# Helix by Helix on a Bacterial DinB-like Domain

A phenylalanine on this target, flanked by polar and acidic neighbours, anchors one end of the site studied here. The target is a DinB-like domain-containing protein from Bacteria, and the binder is a small helical protein. The site also takes in the start of the target's chain, a helix carrying both acidic and basic residues, and a loop near the chain's end. The question throughout is which binder side chains suit each of these surfaces.

Every structure and every outcome below is computed, not measured in a laboratory, and whether any of these designs really binds is unknown.

Target sequence: MSAAEGYKKELEMTLKFFQTTISVFEEADSGYTPQPELYTVASHVAHTGDTVSWFIEGAFGAGWNMDFEAEVAKAKAVTSLAEAKKQLEQAFANAAGVIGAASDQELFEPIPDKRIMEGAPRCSIVSGITDHTAHHRGALAVYARLKGKEPPMPYA

Starting binder sequence: GAEEIRDELFQVKAQISEIEEGIEELEILLEKLKKEGGNNKELIEWAENRLNLLELKLKYMKEREKNLKAELKDADDDDDDDDEDEN

Backbone model:
Amino acid sequence: MSAAEGYKKELEMTLKFFQTTISVFEEADSGYTPQPELYTVASHVAHTGDTVSWFIEGAFGAGWNMDFEAEVAKAKAVTSLAEAKKQLEQAFANAAGVIGAASDQELFEPIPDKRIMEGAPRCSIVSGITDHTAHHRGALAVYARLKGKEPPMPYA
Amino acid sequence: GAEEIRDELFQVKAQISEIEEGIEELEILLEKLKKEGGNNKELIEWAENRLNLLELKLKYMKEREKNLKAELKDADDDDDDDDEDEN
């Protein structure tokens, strides 16, 4: 199995685990948040997808977008869980396409834009995506329980 | 220069050590998961994929280490050409 196929598979599994946890939410849950300053369900899901795209653009595209305030505002503007899920799936599909087309050299050489993850190989963004996606999956598991919903076991 | 090559070689050696430790940890985990059986299929698949990726990365980093050692040897040989006979 090539490195590209292996990293692509890790992205697919990361998405699957996330989708399993959020499967308990309905469209009516889109705007739910336990506190006004926190992301809603829809915003968490949209932000997760936006960050996947951010990692890909940082390592394989034009470089790191450092306007984090704009990224927060973008995520908070997404009010539909169905729309957020569509954006998330699109971001992961695009990431899989970019990773799947990369050579071993491209995957293992350092990220050119040194402002974030300096010295790390491009493939390191897959660990970043996995970690960040799991972080928001954990937050949404808590949101689900606060609404009296029990998320399914993701690893089964 | 030689100093920059030494710095990179140090970093690459550290990465090799971390990768080798990660491979050992995943081999232990895989053995345990396969003995348990049952509903560990996705965890086994995840761990096997991670092991494959670490092995590919280890191969790349060992080649990088070899190239850096050769570059360092050439850079150290060039340092012997200091011009010290000018007054």
């Amino acid at each position: 199995m090539s490195a590209a196929e292996g990293y692509k598979k890790e992205l697919e599994m990361t998405l699957k685990f996330f989708q399993t946890t959020i499967s308990v939410f309905e469209e009516a849950d889109s705007g739910y948040t336990p506190q006004p300053e926190l992301y809603t369900v829809a915003s968490h899901v949209a932000h997760t997808g936006d960050t996947v795209s951010w990692f890909i653009e940082g390592a394989f595209g034009a470089g790191w977008n450092m306007d984090f305030e704009a990224e927060v505002a973008k995520a908070k503007a997404v009010t539909s869980l169905a729309e957020a899920k569509k954006q998330l799936e699109q971001a992961f599909a695009n990431a899989a396409g970019v990773i799947g087309a990369a050579s071993d050299q491209e995957l293992f050489e350092p990220i050119p834009d040194k402002r974030i993850m300096e010295g790390a190989p491009r493939c390191s963004i897959v660990s970043g995506i996995t970690d960040h996606t799991a972080h928001h999956r954990g937050a949404l598991a808590v949101y689900a329980r606060l609404k009296g919903k029990e998320p399914p076991m993701p690893y089964a | 220069g030689a100093e920059e090559i030494r710095d990179e070689l140090f970093q690459v050696k550290a990465q090799i050590s971390e990768i080798e430790e990660g491979i050992e940890e995943l081999e232990i985990l895989l053995e345990k998961l396969k003995k348990e059986g049952g509903n560990n299929k996705e965890l086994i698949e995840w761990a096997e994929n991670r092991l494959n990726l670490l092995e590919l990365k280890l191969k790349y980093m060992k080649e990088r280490e070899k190239n850096l050692k050769a570059e360092l040897k050439d850079a150290d040989d060039d340092d012997d050409d200091d011009d010290e006979d000018e007054n």

Most of the starting interface comes from the binder's helix 2. Its K57 and Y60 rest against target F108. L53 and L56 cover the beginning of the target chain, around A3, and W46 lies on target M13. Two salt bridges join the chains: binder E42 with target K16, and binder R50 with target E10. Each round below changes the working design, and a replacement is kept only when the prediction improves.

## The middle of helix 2, facing the target's first helix

**Round 1** makes the replacement E45->A. Predicted affinity is essentially unchanged, so E45 stays in the working design. This residue sits midway along helix 2, where it only grazes target K9. A45 has no lasting contact with the target at all. Alanine gives up the negative charge, but the modelled glutamate was making little use of it, which may be why the loss costs so little.

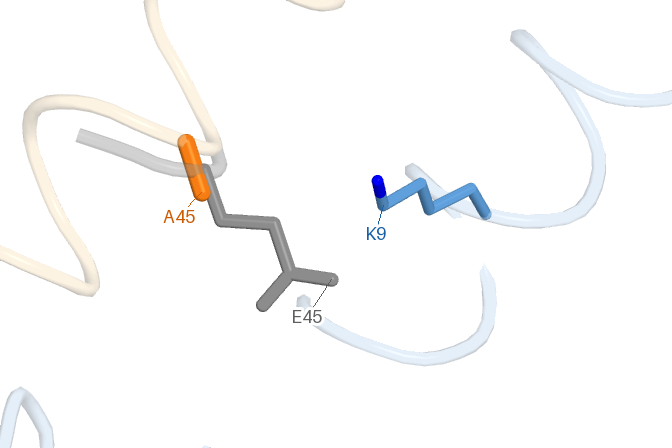
Close-up of E45->A on binder helix 2, with the old side chain in gray, the new one in orange and target K9 in blue. The close-ups each come from a single predicted structure, whose polar contacts are dashed; the discussion ignores those that don't recur across predictions.

**Round 2** tries N49->W. The result is a lower predicted affinity, and N49 is retained. One helical turn on from E45, the side chain of N49 hydrogen-bonds to the backbone of target G6 and lies against G6 and K9. For W49 the model offers no placement it can be trusted on. A likely reason is that tryptophan's large, mostly nonpolar ring is a poor substitute for a compact amide that was meeting a polar backbone group.

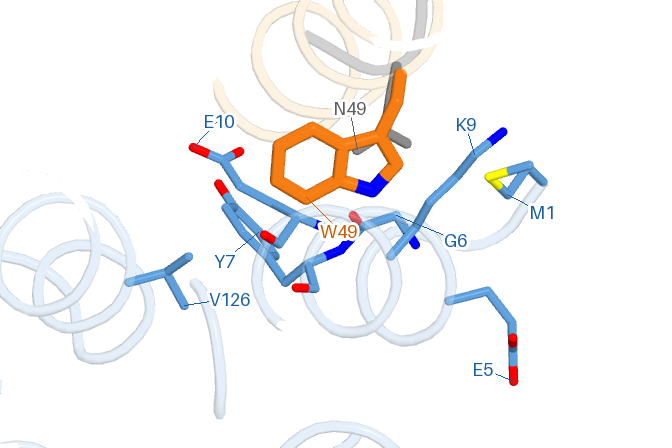
N49->W laid onto the earlier design's pose, with target residues including G6, K9 and E10 drawn.

**Round 3** combines N39->M/R50->A/N52->D. Predicted affinity is lower again, and all three positions revert. N39 lies in the loop before helix 2 and has no lasting target contact. R50 forms the salt bridge with target E10, and the side chain of N52 hydrogen-bonds to the backbone of target M1. None of the three new side chains is placed reliably. Alanine cannot form a salt bridge, so losing R50 may contribute, but the replacements came together and the blame cannot be divided among them.

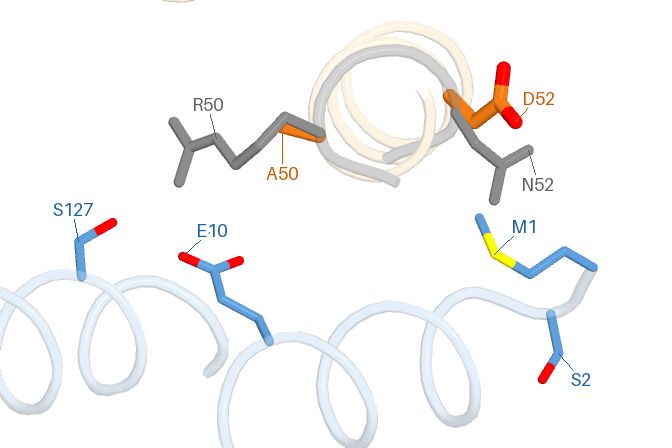
Close-up of R50->A and N52->D, with target M1, S2, E10 and S127 drawn.

## Helix 1, away from the contact surface

**Round 4** makes a single replacement on the other helix, I19->T. This time predicted affinity is higher, and T19 joins the working design. Neither I19 nor T19 touches the target, so any benefit has to be indirect. Elsewhere, binder Q15 now meets target P121, E42 reaches target A156, and R50 adds a hydrogen bond to target S127, while N52 loses its hydrogen bond to the M1 backbone. These shifts accompany the gain, but they do not show how a change at position 19 would produce it.

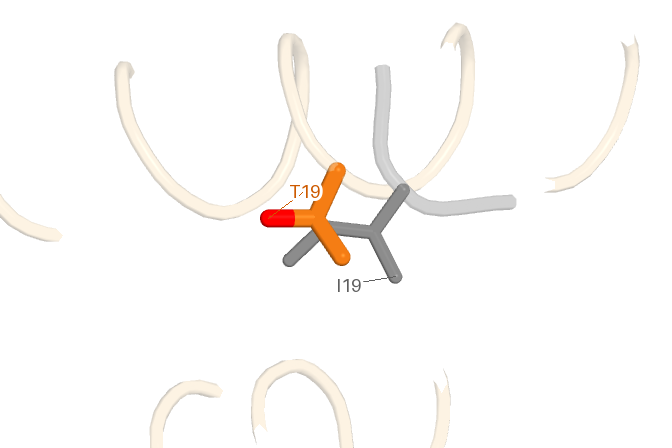
Close-up of I19->T on binder helix 1, where no target residue lies close enough to be drawn.

## The F108 end of helix 2

**Round 5** replaces an aromatic residue with an aliphatic one, Y60->L. Predicted affinity is lower, so Y60 stays. Near the far end of helix 2, Y60 rests on target F108. L60 keeps no lasting contact, and the binder as a whole is modelled in a different pose. Leucine lacks both the aromatic ring and the hydroxyl, which may weaken the hold on F108, though the altered pose makes a purely local explanation uncertain.

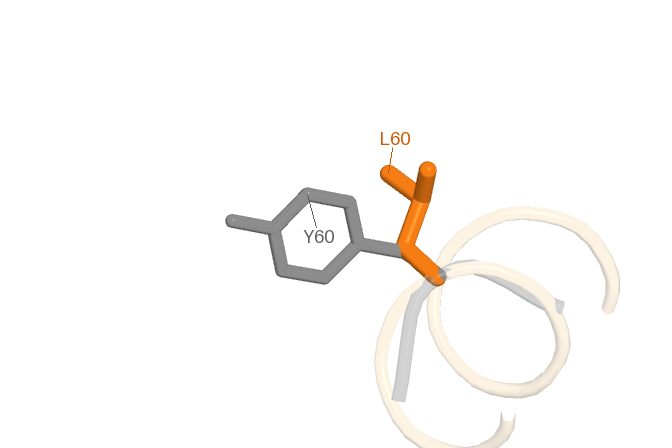
Y60->L with the old binder laid onto the new pose, where no target residue lies close enough to be drawn.

**Round 6** tests K57->Q. Here too the predicted affinity drops, and K57 is kept. K57 lies against target F108, and Q57 still does. What disappears is nearby: Q15 no longer meets target P121, and M61 no longer meets F108. Glutamine is polar but uncharged, so the missing positive charge may matter, although the contacts show no acidic partner for it.

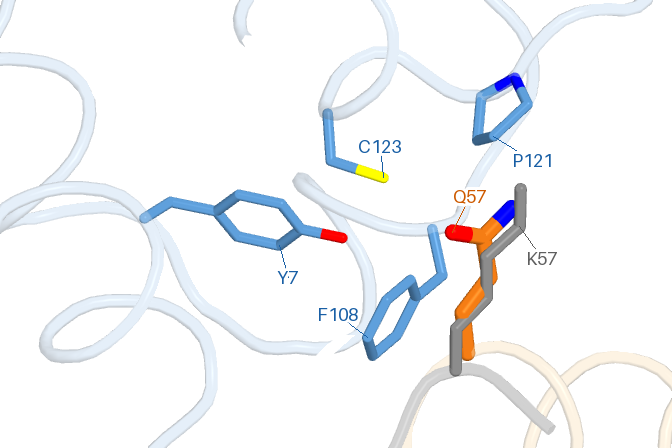
Close-up of K57->Q, with target Y7, F108, P121 and C123 drawn.

**Round 7** turns to the neighbour of Y60 with M61->W. The predicted affinity is far lower, and M61 remains. In the working design, M61 touches target F108 and P121. W61 cannot be positioned with any confidence. The bulk of tryptophan may be hard to accommodate here, but without a dependable placement that remains a tentative reading.

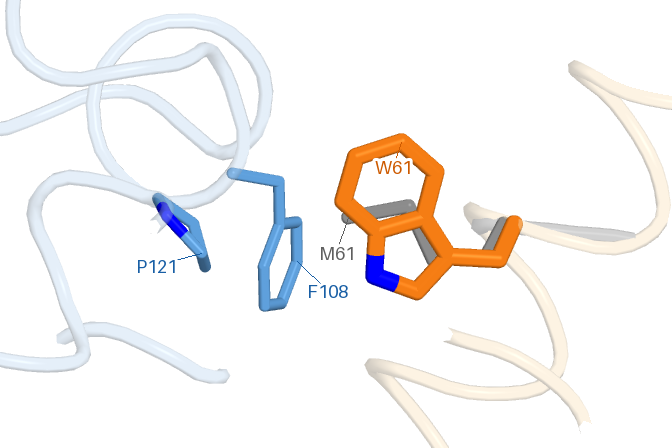
Close-up of M61->W, with target F108 and P121 drawn.

**Round 8** moves back along the helix with N49->A/N52->F/L56->M. The combination does badly: predicted affinity is far lower, and none of it is carried forward. N49 was hydrogen-bonding to the G6 backbone, N52 was only brushing target M1, and L56 was resting on target A3. All three replacements lack a reliable modelled position. Alanine at 49 removes the side-chain amide that made the hydrogen bond, a plausible part of the loss, but this round cannot separate it from the other two changes.

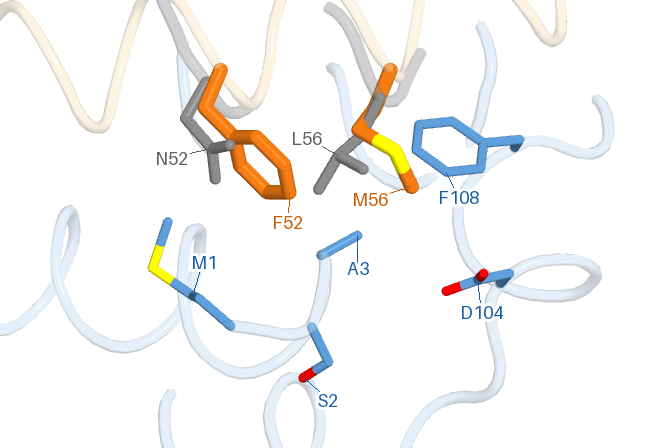
Close-up of N52->F and L56->M, with target M1, S2, A3, D104 and F108 drawn.

**Round 9** returns to position 61 with M61->Y. Predicted affinity is higher, and Y61 enters the working design beside T19. The tyrosine still rests on target F108, and its side chain now hydrogen-bonds to that residue's backbone. The earlier contact with target P121 is gone. Nearby, L56 reaches target S2 and Y60 reaches target D104. Tyrosine joins an aromatic ring to a polar hydroxyl, and that pairing probably suits a spot offering both a phenylalanine and a backbone polar group.

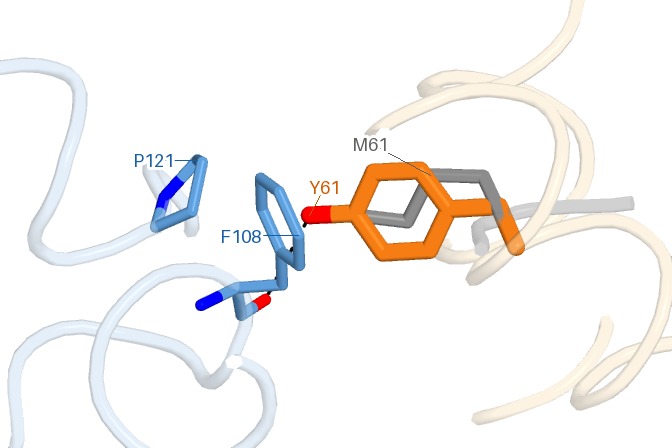
Close-up of M61->Y, with target F108 and P121 drawn.

## Charge and fit along the whole of helix 2

**Round 10** spreads its replacements along the helix: E45->K/L53->R/Y61->W. Predicted affinity is far lower, and the working design is left as it was. By now E45 forms a salt bridge with target K9, L53 covers target A3, G6 and Y7, and Y61 holds F108. All three new residues lack lasting contacts. The pose also shifts, costing the salt bridge between E42 and target K16 as well as the contacts of W46 with M13 and N49 with K9. Placing a lysine opposite target K9 sets like charges against each other, which may contribute, but the round does not isolate any one change.

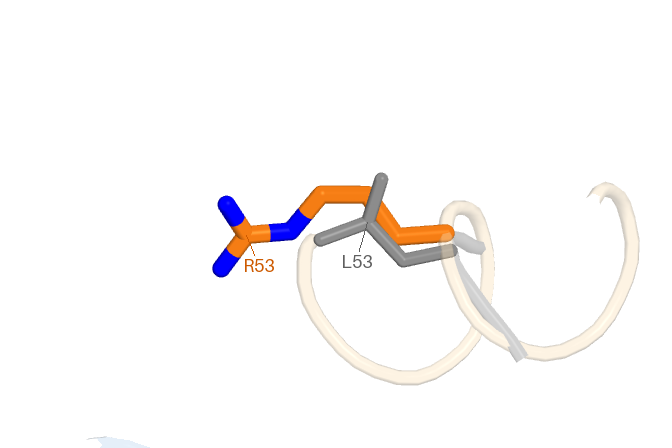
Close-up of L53->R with the old binder laid onto the new pose, where no target residue lies close enough to be drawn.

**Round 11** makes a gentler change at the same position, E45->D. Predicted affinity barely moves, so E45 is kept. D45 preserves the salt bridge with target K9 but gives up the broader contact that glutamate made with it. Aspartate carries the same charge on a shorter side chain, which could explain why the two are ranked alike.

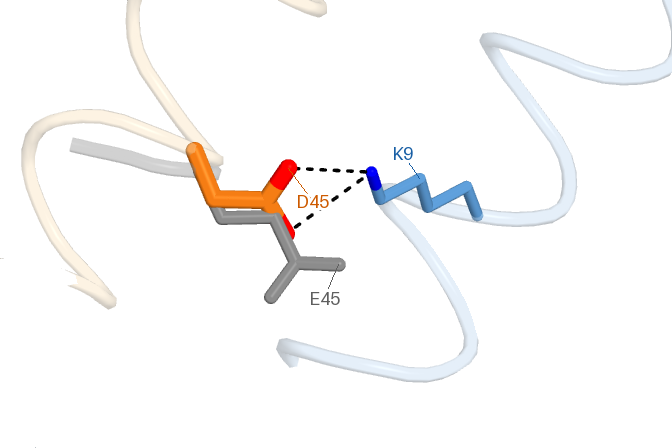
Close-up of E45->D, with target K9 drawn.

**Round 12** combines R50->K/L56->I/K57->E. The outcome is a far lower predicted affinity, and all three are discarded. K50 keeps the salt bridge with target E10. I56 still rests on target A3 but loses S2. E57 leaves F108 and hydrogen-bonds to target Y7 instead. Around them, Y60 loses D104 and Q105, and Y61 loses its hydrogen bond to the F108 backbone. Since the R50->K change keeps its salt bridge, the weakened grip around F108 looks the likelier source of trouble, though the replacements were not tested apart here.

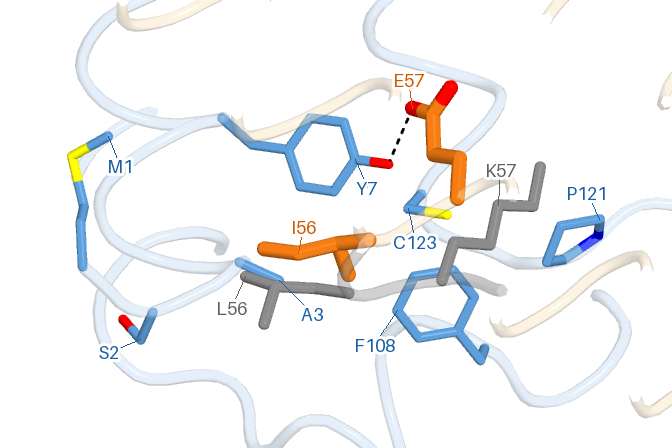
Close-up of L56->I and K57->E, with target residues including A3, Y7, F108 and P121 drawn.

**Round 13** exchanges one aromatic residue for another, W46->F. Predicted affinity is far higher, and F46 joins T19 and Y61 in the working design. W46 met only target M13. F46 meets M13 along with E10 and F17, and binder R50 now lies against E10 as well as bonding to it. Phenylalanine is smaller than tryptophan and wholly nonpolar, which may let it settle more closely among these side chains.

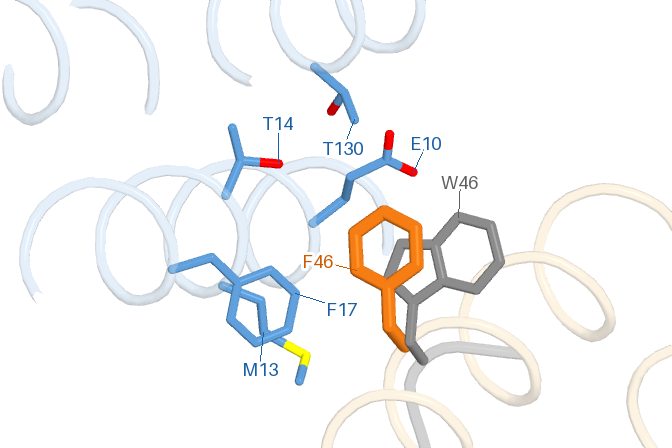
Close-up of W46->F, with target E10, M13, T14, F17 and T130 drawn.

**Round 14** trims a hydrophobic residue with L56->A. Predicted affinity is far lower, and L56 stays. The leucine rests on target S2 and A3, at the start of the target chain, whereas A56 has no dependable placement. Alanine offers much less nonpolar surface, a reasonable explanation for the loss.

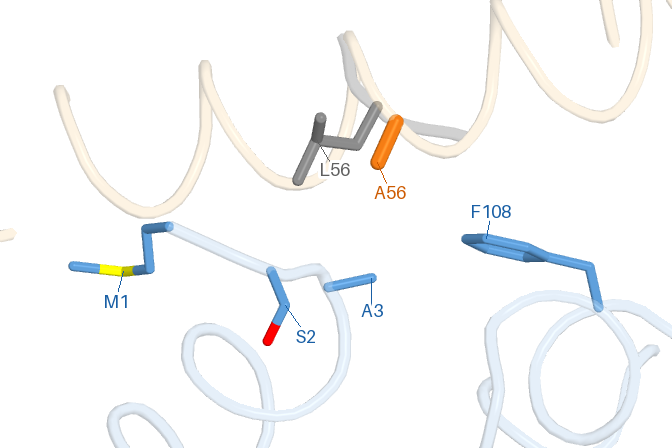
Close-up of L56->A, with target M1, S2, A3 and F108 drawn.

**Round 15** tests K57->E alone. Predicted affinity is lower, and K57 remains. E57 still lies against target F108, and F46 gains contact with target T130. In exchange, R50 no longer rests against E10, and L56 lets go of S2. Like glutamine before it, glutamate removes lysine's positive charge, so that charge may be useful here even though no direct partner is visible.

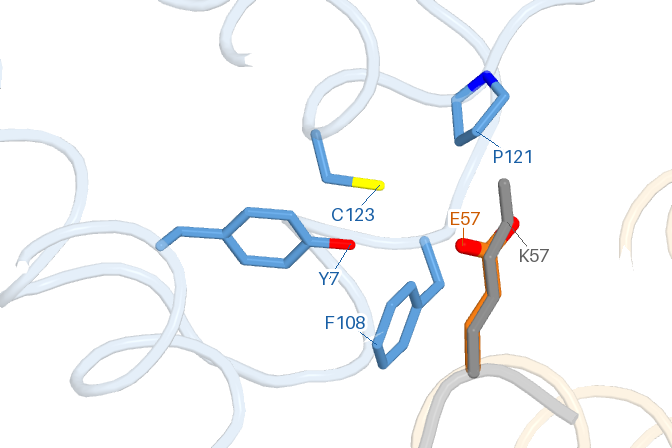
Close-up of K57->E, with target Y7, F108, P121 and C123 drawn.

**Round 16** makes the small polar replacement N52->S. Predicted affinity is about the same, and N52 is retained. Both residues merely skim target M1. With so little contact on either side of the exchange, a neutral result is unsurprising.

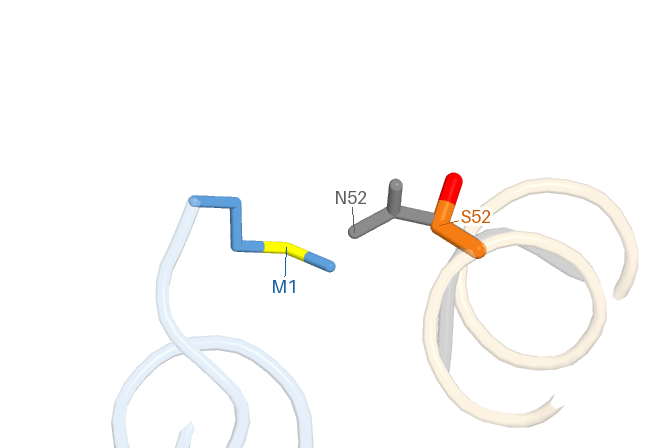
Close-up of N52->S, with target M1 drawn.

## Both helices, toward the target's loops

**Round 17** joins Q11->W/E42->L/N67->D. Predicted affinity is higher, and all three enter the working design. On helix 1, Q11 had no lasting contact, but W11 rests on target E109 and P110, and its side chain hydrogen-bonds to the backbone of G119. At the start of helix 2, L42 gives up the salt bridge with target K16. It keeps its contacts with F17, Y155 and A156, adds M13, and forms a backbone-to-backbone hydrogen bond with Y155, as does K41. N67 and D67 both stay clear of the target. F46 also gains T130, while binder E8 now sits near target E109, a pairing of like charges that is probably unhelpful. Leucine's nonpolar side chain suits its largely hydrophobic neighbours, but the gain belongs to the set and cannot be assigned to any one member.

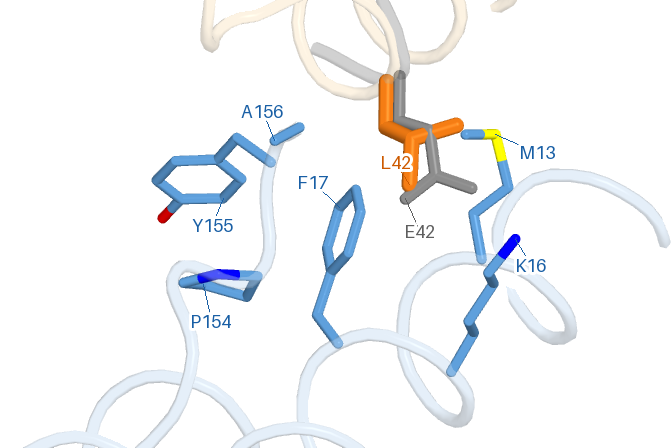
Close-up of E42->L, with target M13, K16, F17, P154, Y155 and A156 drawn.

The overall best is this last working design, which carries Q11->W, I19->T, E42->L, W46->F, M61->Y and N67->D. Its predicted affinity is far higher than the starting design's, and its modelled interface is confident.

Final binder sequence: GAEEIRDELFWVKAQISETEEGIEELEILLEKLKKEGGNNKLLIEFAENRLNLLELKLKYYKEREKDLKAELKDADDDDDDDDEDEN

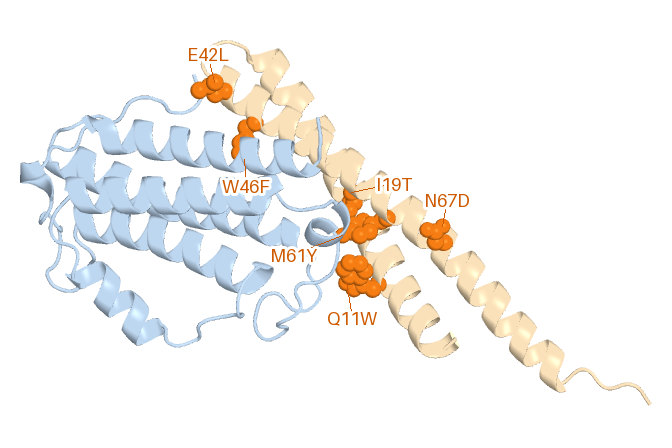
The whole final complex, with the target in pale blue, the binder in pale orange and the side chains that differ from the start shown as orange spheres.

## What this target wants from a binder

The predictions favor a binder helix that matches three surfaces in turn. Around target M13 and F17, they favor a nonpolar aromatic at position 46, with phenylalanine clearly ahead of tryptophan. Leucine at 42 fits the same neighbourhood and reaches Y155 and A156, but its own share of the benefit is untested.

At the start of the target chain, position 56 needs leucine's nonpolar bulk, since alanine there is costly. L53 covers A3, G6 and Y7, and arginine in its place appeared only within a losing combination. N49 is best left alone: tryptophan lowers the prediction, and alanine failed in company. Position 52 is more forgiving, at least toward serine.

Around F108, tyrosine at 61 is favored over methionine, while tryptophan did badly both alone and in combination. Y60 is preferred to leucine, and K57 to either glutamine or glutamate.

Charges deserve matching. R50 pairs with target E10, and lysine can keep that pairing, though its effect alone is unknown. An acid at 45 can pair with K9, yet neither shortening it nor, in the earlier context, removing it changed the ranking much. Lysine there would face a like charge and is best avoided. On helix 1, W11 offers a promising reach toward P110 and G119, still unproven by itself, and the nearness of E8 to target E109 is a sensible place to look next.